Designing a minibinder against a Rosaceae kinase

The surface covered by our binder was an exposed strand and its neighbouring loops, on a putative non-specific serine/threonine protein kinase from Rosaceae, possibly just one domain of it. Structures and outcomes alike were computed, so every verdict on binding is a prediction from a modelled interface and not a measurement.

The target sequence: MVYDHCIAHLSASLSPPLHFLDSITPNQTIKDGDVLVSSRKLFVLRFFSPGNSGKSYVGVWYNKVPERTSVWVANRDNHVNDSFGLLVIDADGGLVIYGKDRKLPLWSANVTLSSPKNSVAKLLDTGNFVLFENGRSLWEGFDYPSNTMLPLMKIGLNR

The starting binder, 65 residues long: DKLKEDMKKLEKEAKKLQKDESLSDKEIGKKLKEFVKKNNLGVKSIYLIEDEDEDEFLIIFKNSQ

Backbone model:
């Protein structure tokens, strides 16, 4: 159906190497067609456009299971009008989504980084997208749930 | 309120089932789904994620509001 494993689709787009990243540093960006994949491949973060709306969003989705609801959506209230959006770490906003013109942010985590070069934004195997600076969590997506987010829980089986 | 109680009940049942060495992880999943139905827990889905090191359940709850 509509979810045919994002990893399989991405593998066709990014081969080789087939190594998937779970994070970005300040020198890296996420654009349309790029994907972050959590360490155990349970979740993916990407730009997506509902239907043929032409409206683009950054969202976290389940991977490995056929769950169709989004986990989290960053810019739910302010879409990108095209496929030229950019997700990047920025000193003044922490995490920022820009449109095509790259001037005014369409979305921001609204945190100021003291040491931007020591920051990383990571997609965790909990589905949370977290901005770290100097190893400390400064911002996390789960503090700002989207209207489509359902509560989730993991239970490990250590047998 | 109900969400937290349902999470506690499900976690407790999963721990109990793990102690039964005769059950596979897939069988535990079946029994958890039965437990959800019998106790009318607000669960949408239970998925078994099989991994080399550790299997786990991913549980998605129904909207609590």
């Amino acid at each position: 159906m509509v979810y045919d494993h994002c990893i399989a689709h991405l593998s066709a787009s990014l081969s080789p190497p087939l190594h998937f990243l779970d994070s970005i540093t300040p020198n890296q960006t996420i654009k349309d067609g790029d994907v972050l994949v959590s360490s155990r491949k349970l979740f993916v973060l990407r730009f997506f456009s509902p239907g043929n709306s032409g409206k683009s969003y950054v969202g976290v989705w389940y991977n490995k299971v056929p769950e169709r609801t989004s986990v989290w959506v960053a810019n739910r209230d302010n879409h990108v009008n095209d496929s030229f959006g950019l997700l990047v770490i920025d000193a003044d906003g922490g995490l920022v989504i820009y449109g095509k013109d790259r001037k005014l942010p369409l979305w921001s985590a609204n945190v100021t980084l003291s040491s931007p070069k020591n920051s990383v934004a990571k997609l965790l195997d909990t589905g949370n997208f977290v901005l770290f600076e100097n190893g400390r969590s400064l911002w996390e997506g789960f503090d700002y749930p989207s209207n489509t987010m359902l509560p989730l829980m993991k239970i490990g089986l250590n047998r | 309120d109900k969400l937290k109680e349902d999470m506690k009940k499900l976690e407790k049942e999963a721990k109990k089932l793990q102690k039964d060495e005769s059950l596979s992880d897939k069988e535990i999943g079946k029994k958890l789904k039965e437990f959800v139905k019998k106790n009318n827990l607000g669960v949408k889905s239970i998925y078994l994620i099989e991994d080399e090191d550790e299997d786990e359940f991913l549980i998605i709850f129904k909207n609590s509001q």

The binder's second strand paired with the target's backbone from P151 to L157. Its helices lay against side chains along that stretch, while its first strand reached the target loop around V65 to E67. Each candidate was built on the working design, the best so far.

We began with D55→M and K62→L. Binder strand residue D55 had shared backbone hydrogen bonds with target L157, while loop residue K62 only brushed target L150 and P151. Under these substitutions, the interface was predicted to become much weaker. No reliable placement emerged, leaving the cause open.

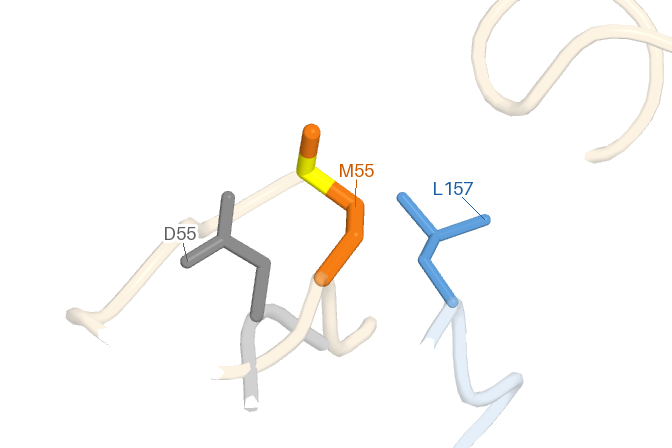
D55→M beside target L157, with the old side chain gray, the new one orange and target residues blue. Only one of the repeated predictions is pictured each time, with dashes for its possible hydrogen bonds; only those that persist from model to model count as bonds in the text.

Next we examined E54→Q and E56→Q on the second strand. E54 had touched target G156 and L157, and E56 had formed a salt bridge with target R40. Predicted binding was diminished. Q54 added a hydrogen bond to target N158 and Q56 touched G156, but R40 lost its bridges to both E56 and binder D51, perhaps more than the neutral amides could repay.

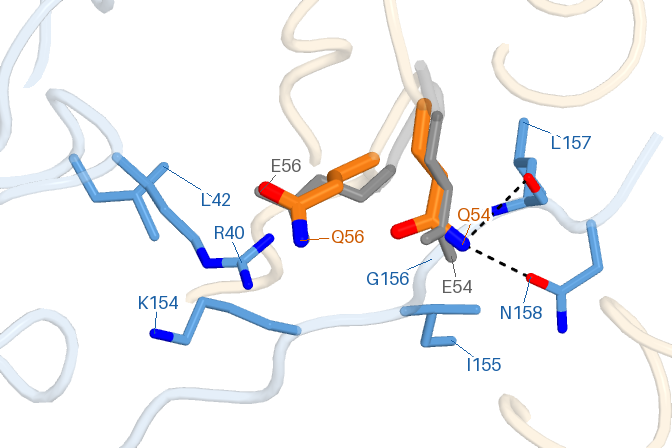
E54→Q and E56→Q near target R40, G156, L157 and N158.

Another candidate carried D25→E and E56→L. D25, in the second helix, had touched target L157 and bridged to target R159, while E56 had paired with R40. Predicted affinity increased, and this became the working design. Both bridges disappeared, though E25 still met L157. L56 lightly touched the target around L42 and I155, and binder D51 gained a bridge to target K64. Leucine may have suited this partly nonpolar patch, but neither substitution was isolated.

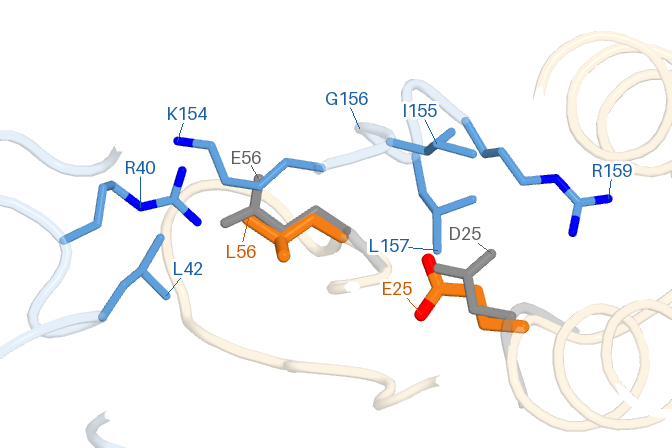
E56→L and D25→E near target R40, L42, L157 and R159.

Then came K44→F and F57→W. On the first strand, K44 had bridged to target E67 and touched target L150. On the second, F57 had bonded to the backbone of target I155 and rested against L157. The modelled interface became far weaker, with no dependable pose. Lost charge pairing or an oversized ring could have been responsible.

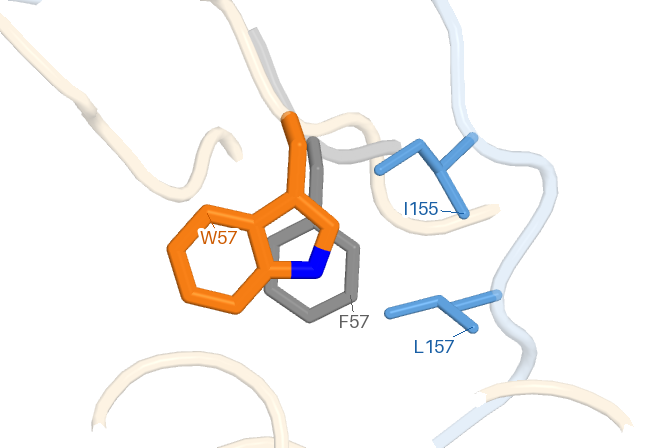
F57→W beside target I155 and L157.

We examined L3→Y and A14→L in the first helix, where the old residues had touched target P151 and I155, respectively. Predicted binding was greatly diminished. The new residues kept those partners, but binder L10 lost target M153 and K44 lost L150. Larger side chains may have disturbed how the helix sat.

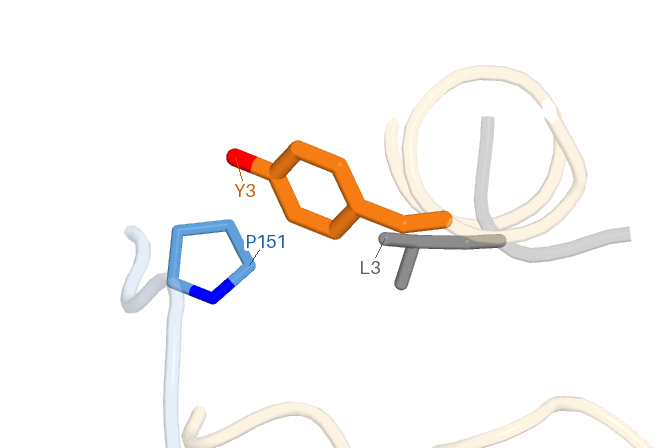
L3→Y beside target P151.

The next candidate combined D51→Y and L56→M. D51, on the first strand, had bridged to target R40 and K64, and L56 had skimmed the patch around L42. Predicted affinity fell far below the working design's. Y51 lay against target R40 and K41 and bonded to their backbone, while M56 met target K154. Those contacts probably could not replace an acid among basic residues.

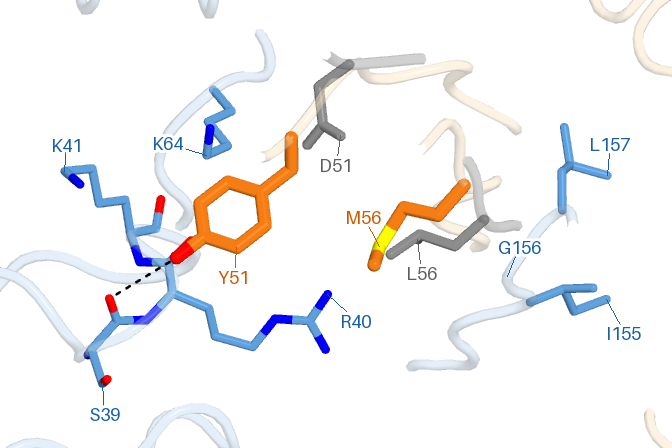
D51→Y and L56→M near target R40, K41 and K64.

We then tried E21→Q and L56→F. Loop residue E21 had grazed target R159, and L56 had made its light contacts around L42. Under this pair, the interface was predicted to weaken sharply. Q21 still grazed R159, but F56 leaned on target K154, and binder I49 lost target L42 and V65. The ring may have displaced neighbouring contacts.

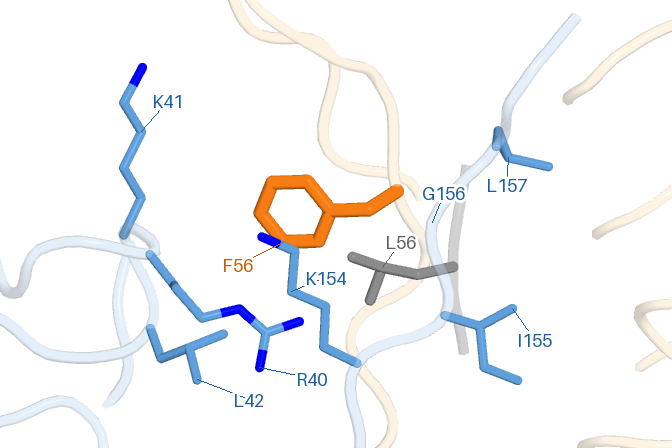
L56→F near target L42 and K154.

Next we examined D55→Y and F61→L. D55 had paired with target L157, while F61, further along the strand, had bonded to the backbone of target P151 and covered P151 and M153. Predicted binding was severely diminished. The binder shifted, with Y55 pairing with target I155 and L61 only brushing target N147 and T148. This slip along the strand plausibly spoiled the fit.

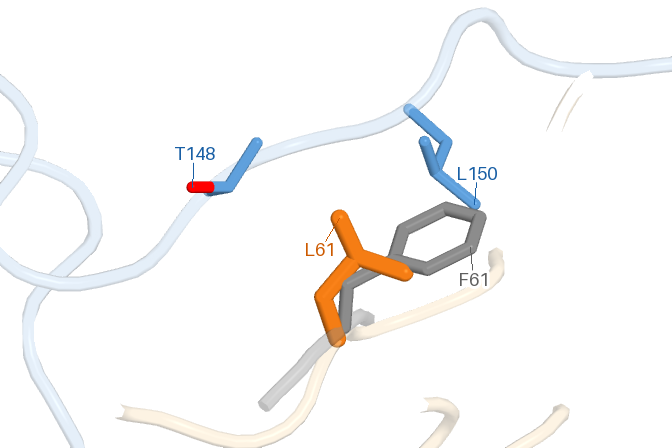
F61→L near target T148 and L150, with the old binder overlaid on the new pose.

Another candidate carried Y47→L and I49→H on the first strand. Y47 had covered target V65, P66 and E67 and hydrogen bonded to E67, while I49 had touched target L42, K64 and V65. Predicted affinity dropped steeply, and the binder's position became uncertain. Leucine lacks tyrosine's ring and hydroxyl, and histidine is more polar than isoleucine, so either could have loosened the hold on this loop.

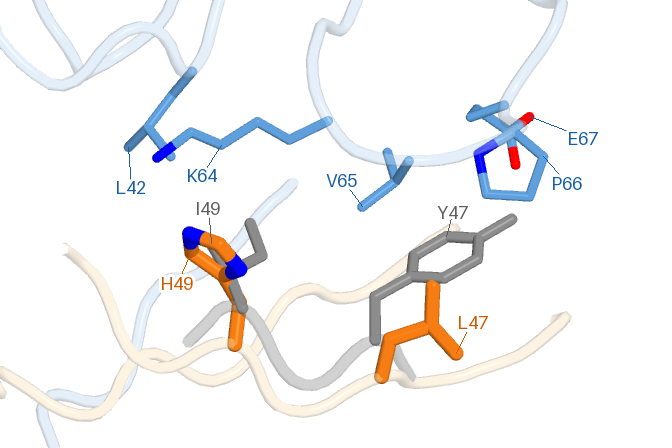
Y47→L and I49→H, overlaid on the earlier pose, near target L42, V65, P66 and E67.

Then came M7→F and F57→L. Helix residue M7 had rested on target M153, and F57 had met I155 and L157. The interface was predicted to become much weaker. F7 found no lasting partner, L57 only skimmed target M153 and K154, and binder L3 and A14 lost their target contacts. Both substitutions stayed hydrophobic, which suggests that shape mattered too.

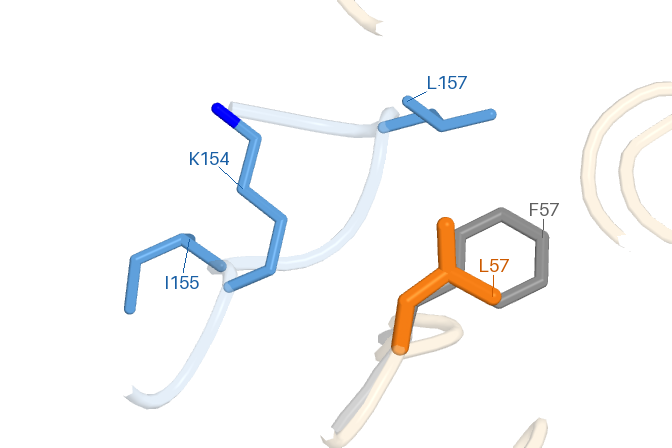
F57→L near target K154, I155 and L157.

We examined E54→Y and I59→E. E54 had made a backbone hydrogen bond with target R40 and touched G156. I59, in the middle of the second strand, had paired with the backbone of target M153 and lain against I155. Predicted binding was greatly diminished, and the model gave no trustworthy arrangement. A charge beside those nonpolar side chains was a plausible cause.

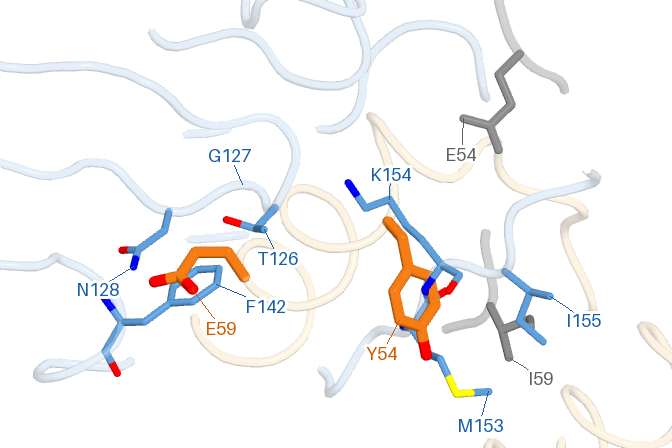
E54→Y and I59→E, overlaid on the earlier pose, near target M153, K154 and I155.

The next candidate combined D51→R and D53→T. D51 had bridged to target R40 and K64, while loop residue D53 had no consistent target partner. Predicted affinity decreased sharply, with no settled pose. Adding a positive charge and removing two acids near a basic loop may have turned attraction into repulsion.

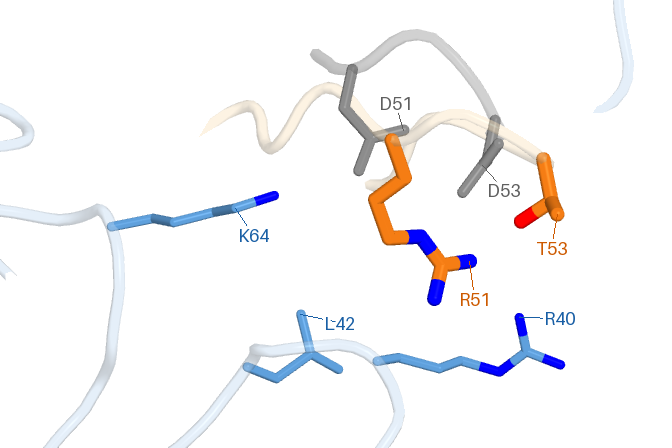
D51→R and D53→T near target R40, L42 and K64.

We then tried F57→Q and I59→Y, where the old residues had paired with target I155 and M153 and rested against L157 and I155, respectively. Under these substitutions, the modelled interface became far weaker. The binder could not be placed reliably, perhaps because a polar amide and a bulky ring fitted that hydrophobic face poorly.

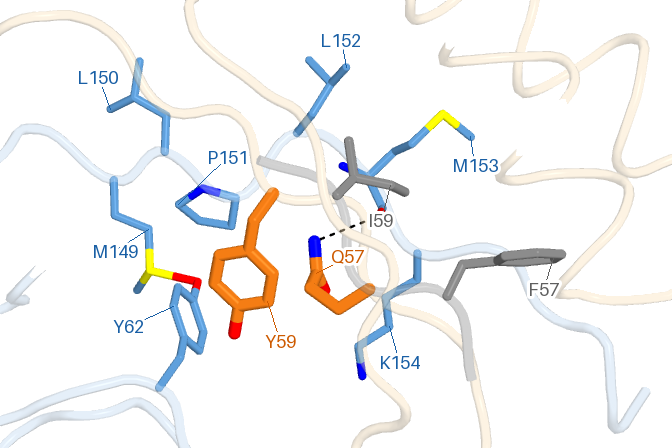
I59→Y and F57→Q near target P151, L152, M153 and K154.

Next we examined E21→F and L23→Q in the loop between the helices. E21 had grazed target R159, and L23 had made a backbone hydrogen bond with it. Predicted binding was essentially unaffected, and the working design stayed. Both contacts persisted, probably because neither depended much on the side chain.

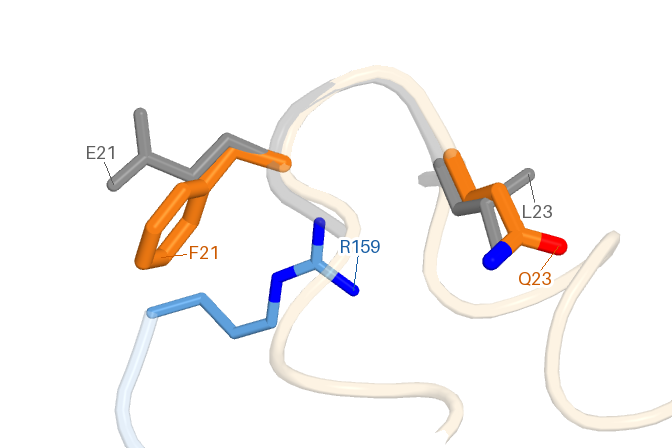
L23→Q and E21→F beside target R159.

Another candidate carried E25→N and D55→N. Both old residues had touched target L157, with D55 also pairing with its backbone. Predicted affinity increased, and this became the working design. The asparagines kept those contacts, and N55 added a hydrogen bond to the L157 backbone. Elsewhere, binder S45 gained a bond to target E67, while D51 lost its R40 bridge. Unlike aspartate, asparagine can donate a side-chain hydrogen bond, which may have helped, although N25 could share the credit.

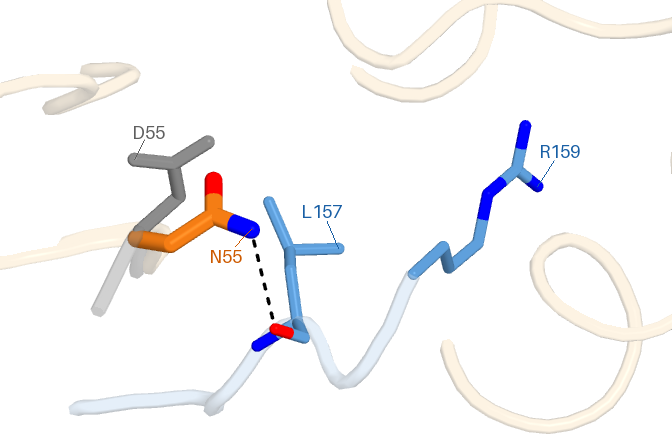
D55→N near target L157 and R159.

Then came Q18→V and N55→V. Q18, in the first helix, had touched target L157 and R159 and bonded to the backbone of target G156, while N55 had made its bonds to L157. The interface was predicted to become much weaker. The valines still touched L157, V55 kept the strand pairing, and V18 made a backbone bond with R159. However, the amides' bonds to the target backbone were gone, a likely reason for the decline.

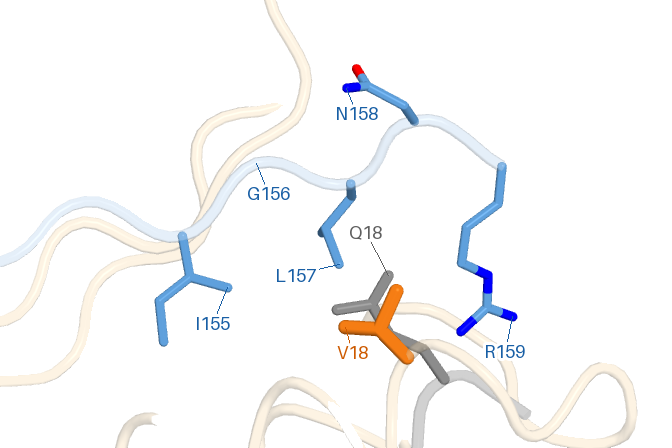
Q18→V near target G156, L157 and R159.

The best design overall was therefore the one reached with E25→N and D55→N. It differed from the start by D25→N, D55→N and E56→L, and it was predicted to bind far better, with a confidently modelled interface.

Its sequence: DKLKEDMKKLEKEAKKLQKDESLSNKEIGKKLKEFVKKNNLGVKSIYLIEDEDENLFLIIFKNSQ

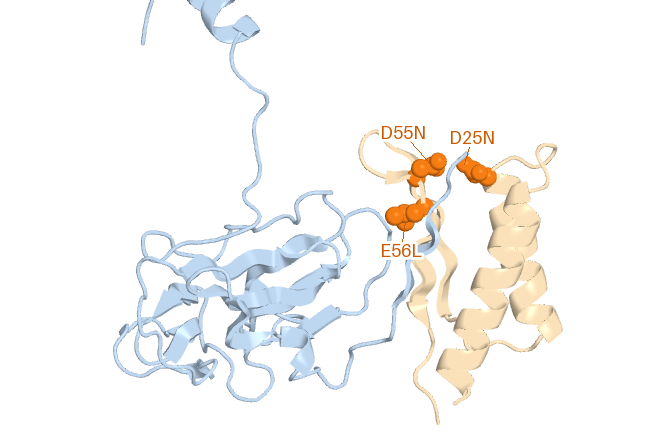
The final complex, with the target pale blue, the binder pale orange and side chains that differ from the start as orange spheres.

So what did this target want? Because substitutions came in pairs, the preferences are inferences. The predictions favored backbone pairing of binder positions 55, 57, 59 and 61 with target L157, I155, M153 and P151. They favored phenylalanine at 57 and 61 and isoleucine at 59, backed by binder L3, M7 and A14 over the same hydrophobic face. Near target G156 and L157, they favored amides able to bond to backbone, at binder 18 and 55, with asparagine at 25 and leucine at 56.

Across the neighbouring loops, the predictions favored binder Y47 and I49 against target V65, a positive K44 facing target E67, and acids at binder 51, 53 and 54 facing target R40, K41 and K64. Binder positions 21 and 23 appeared more tolerant. The things to avoid were added bulk in the first helix, resized or polar side chains at 57 and 59, hydrophobic residues at 55, methionine or phenylalanine at 56, and positive charge facing the target's basic loops.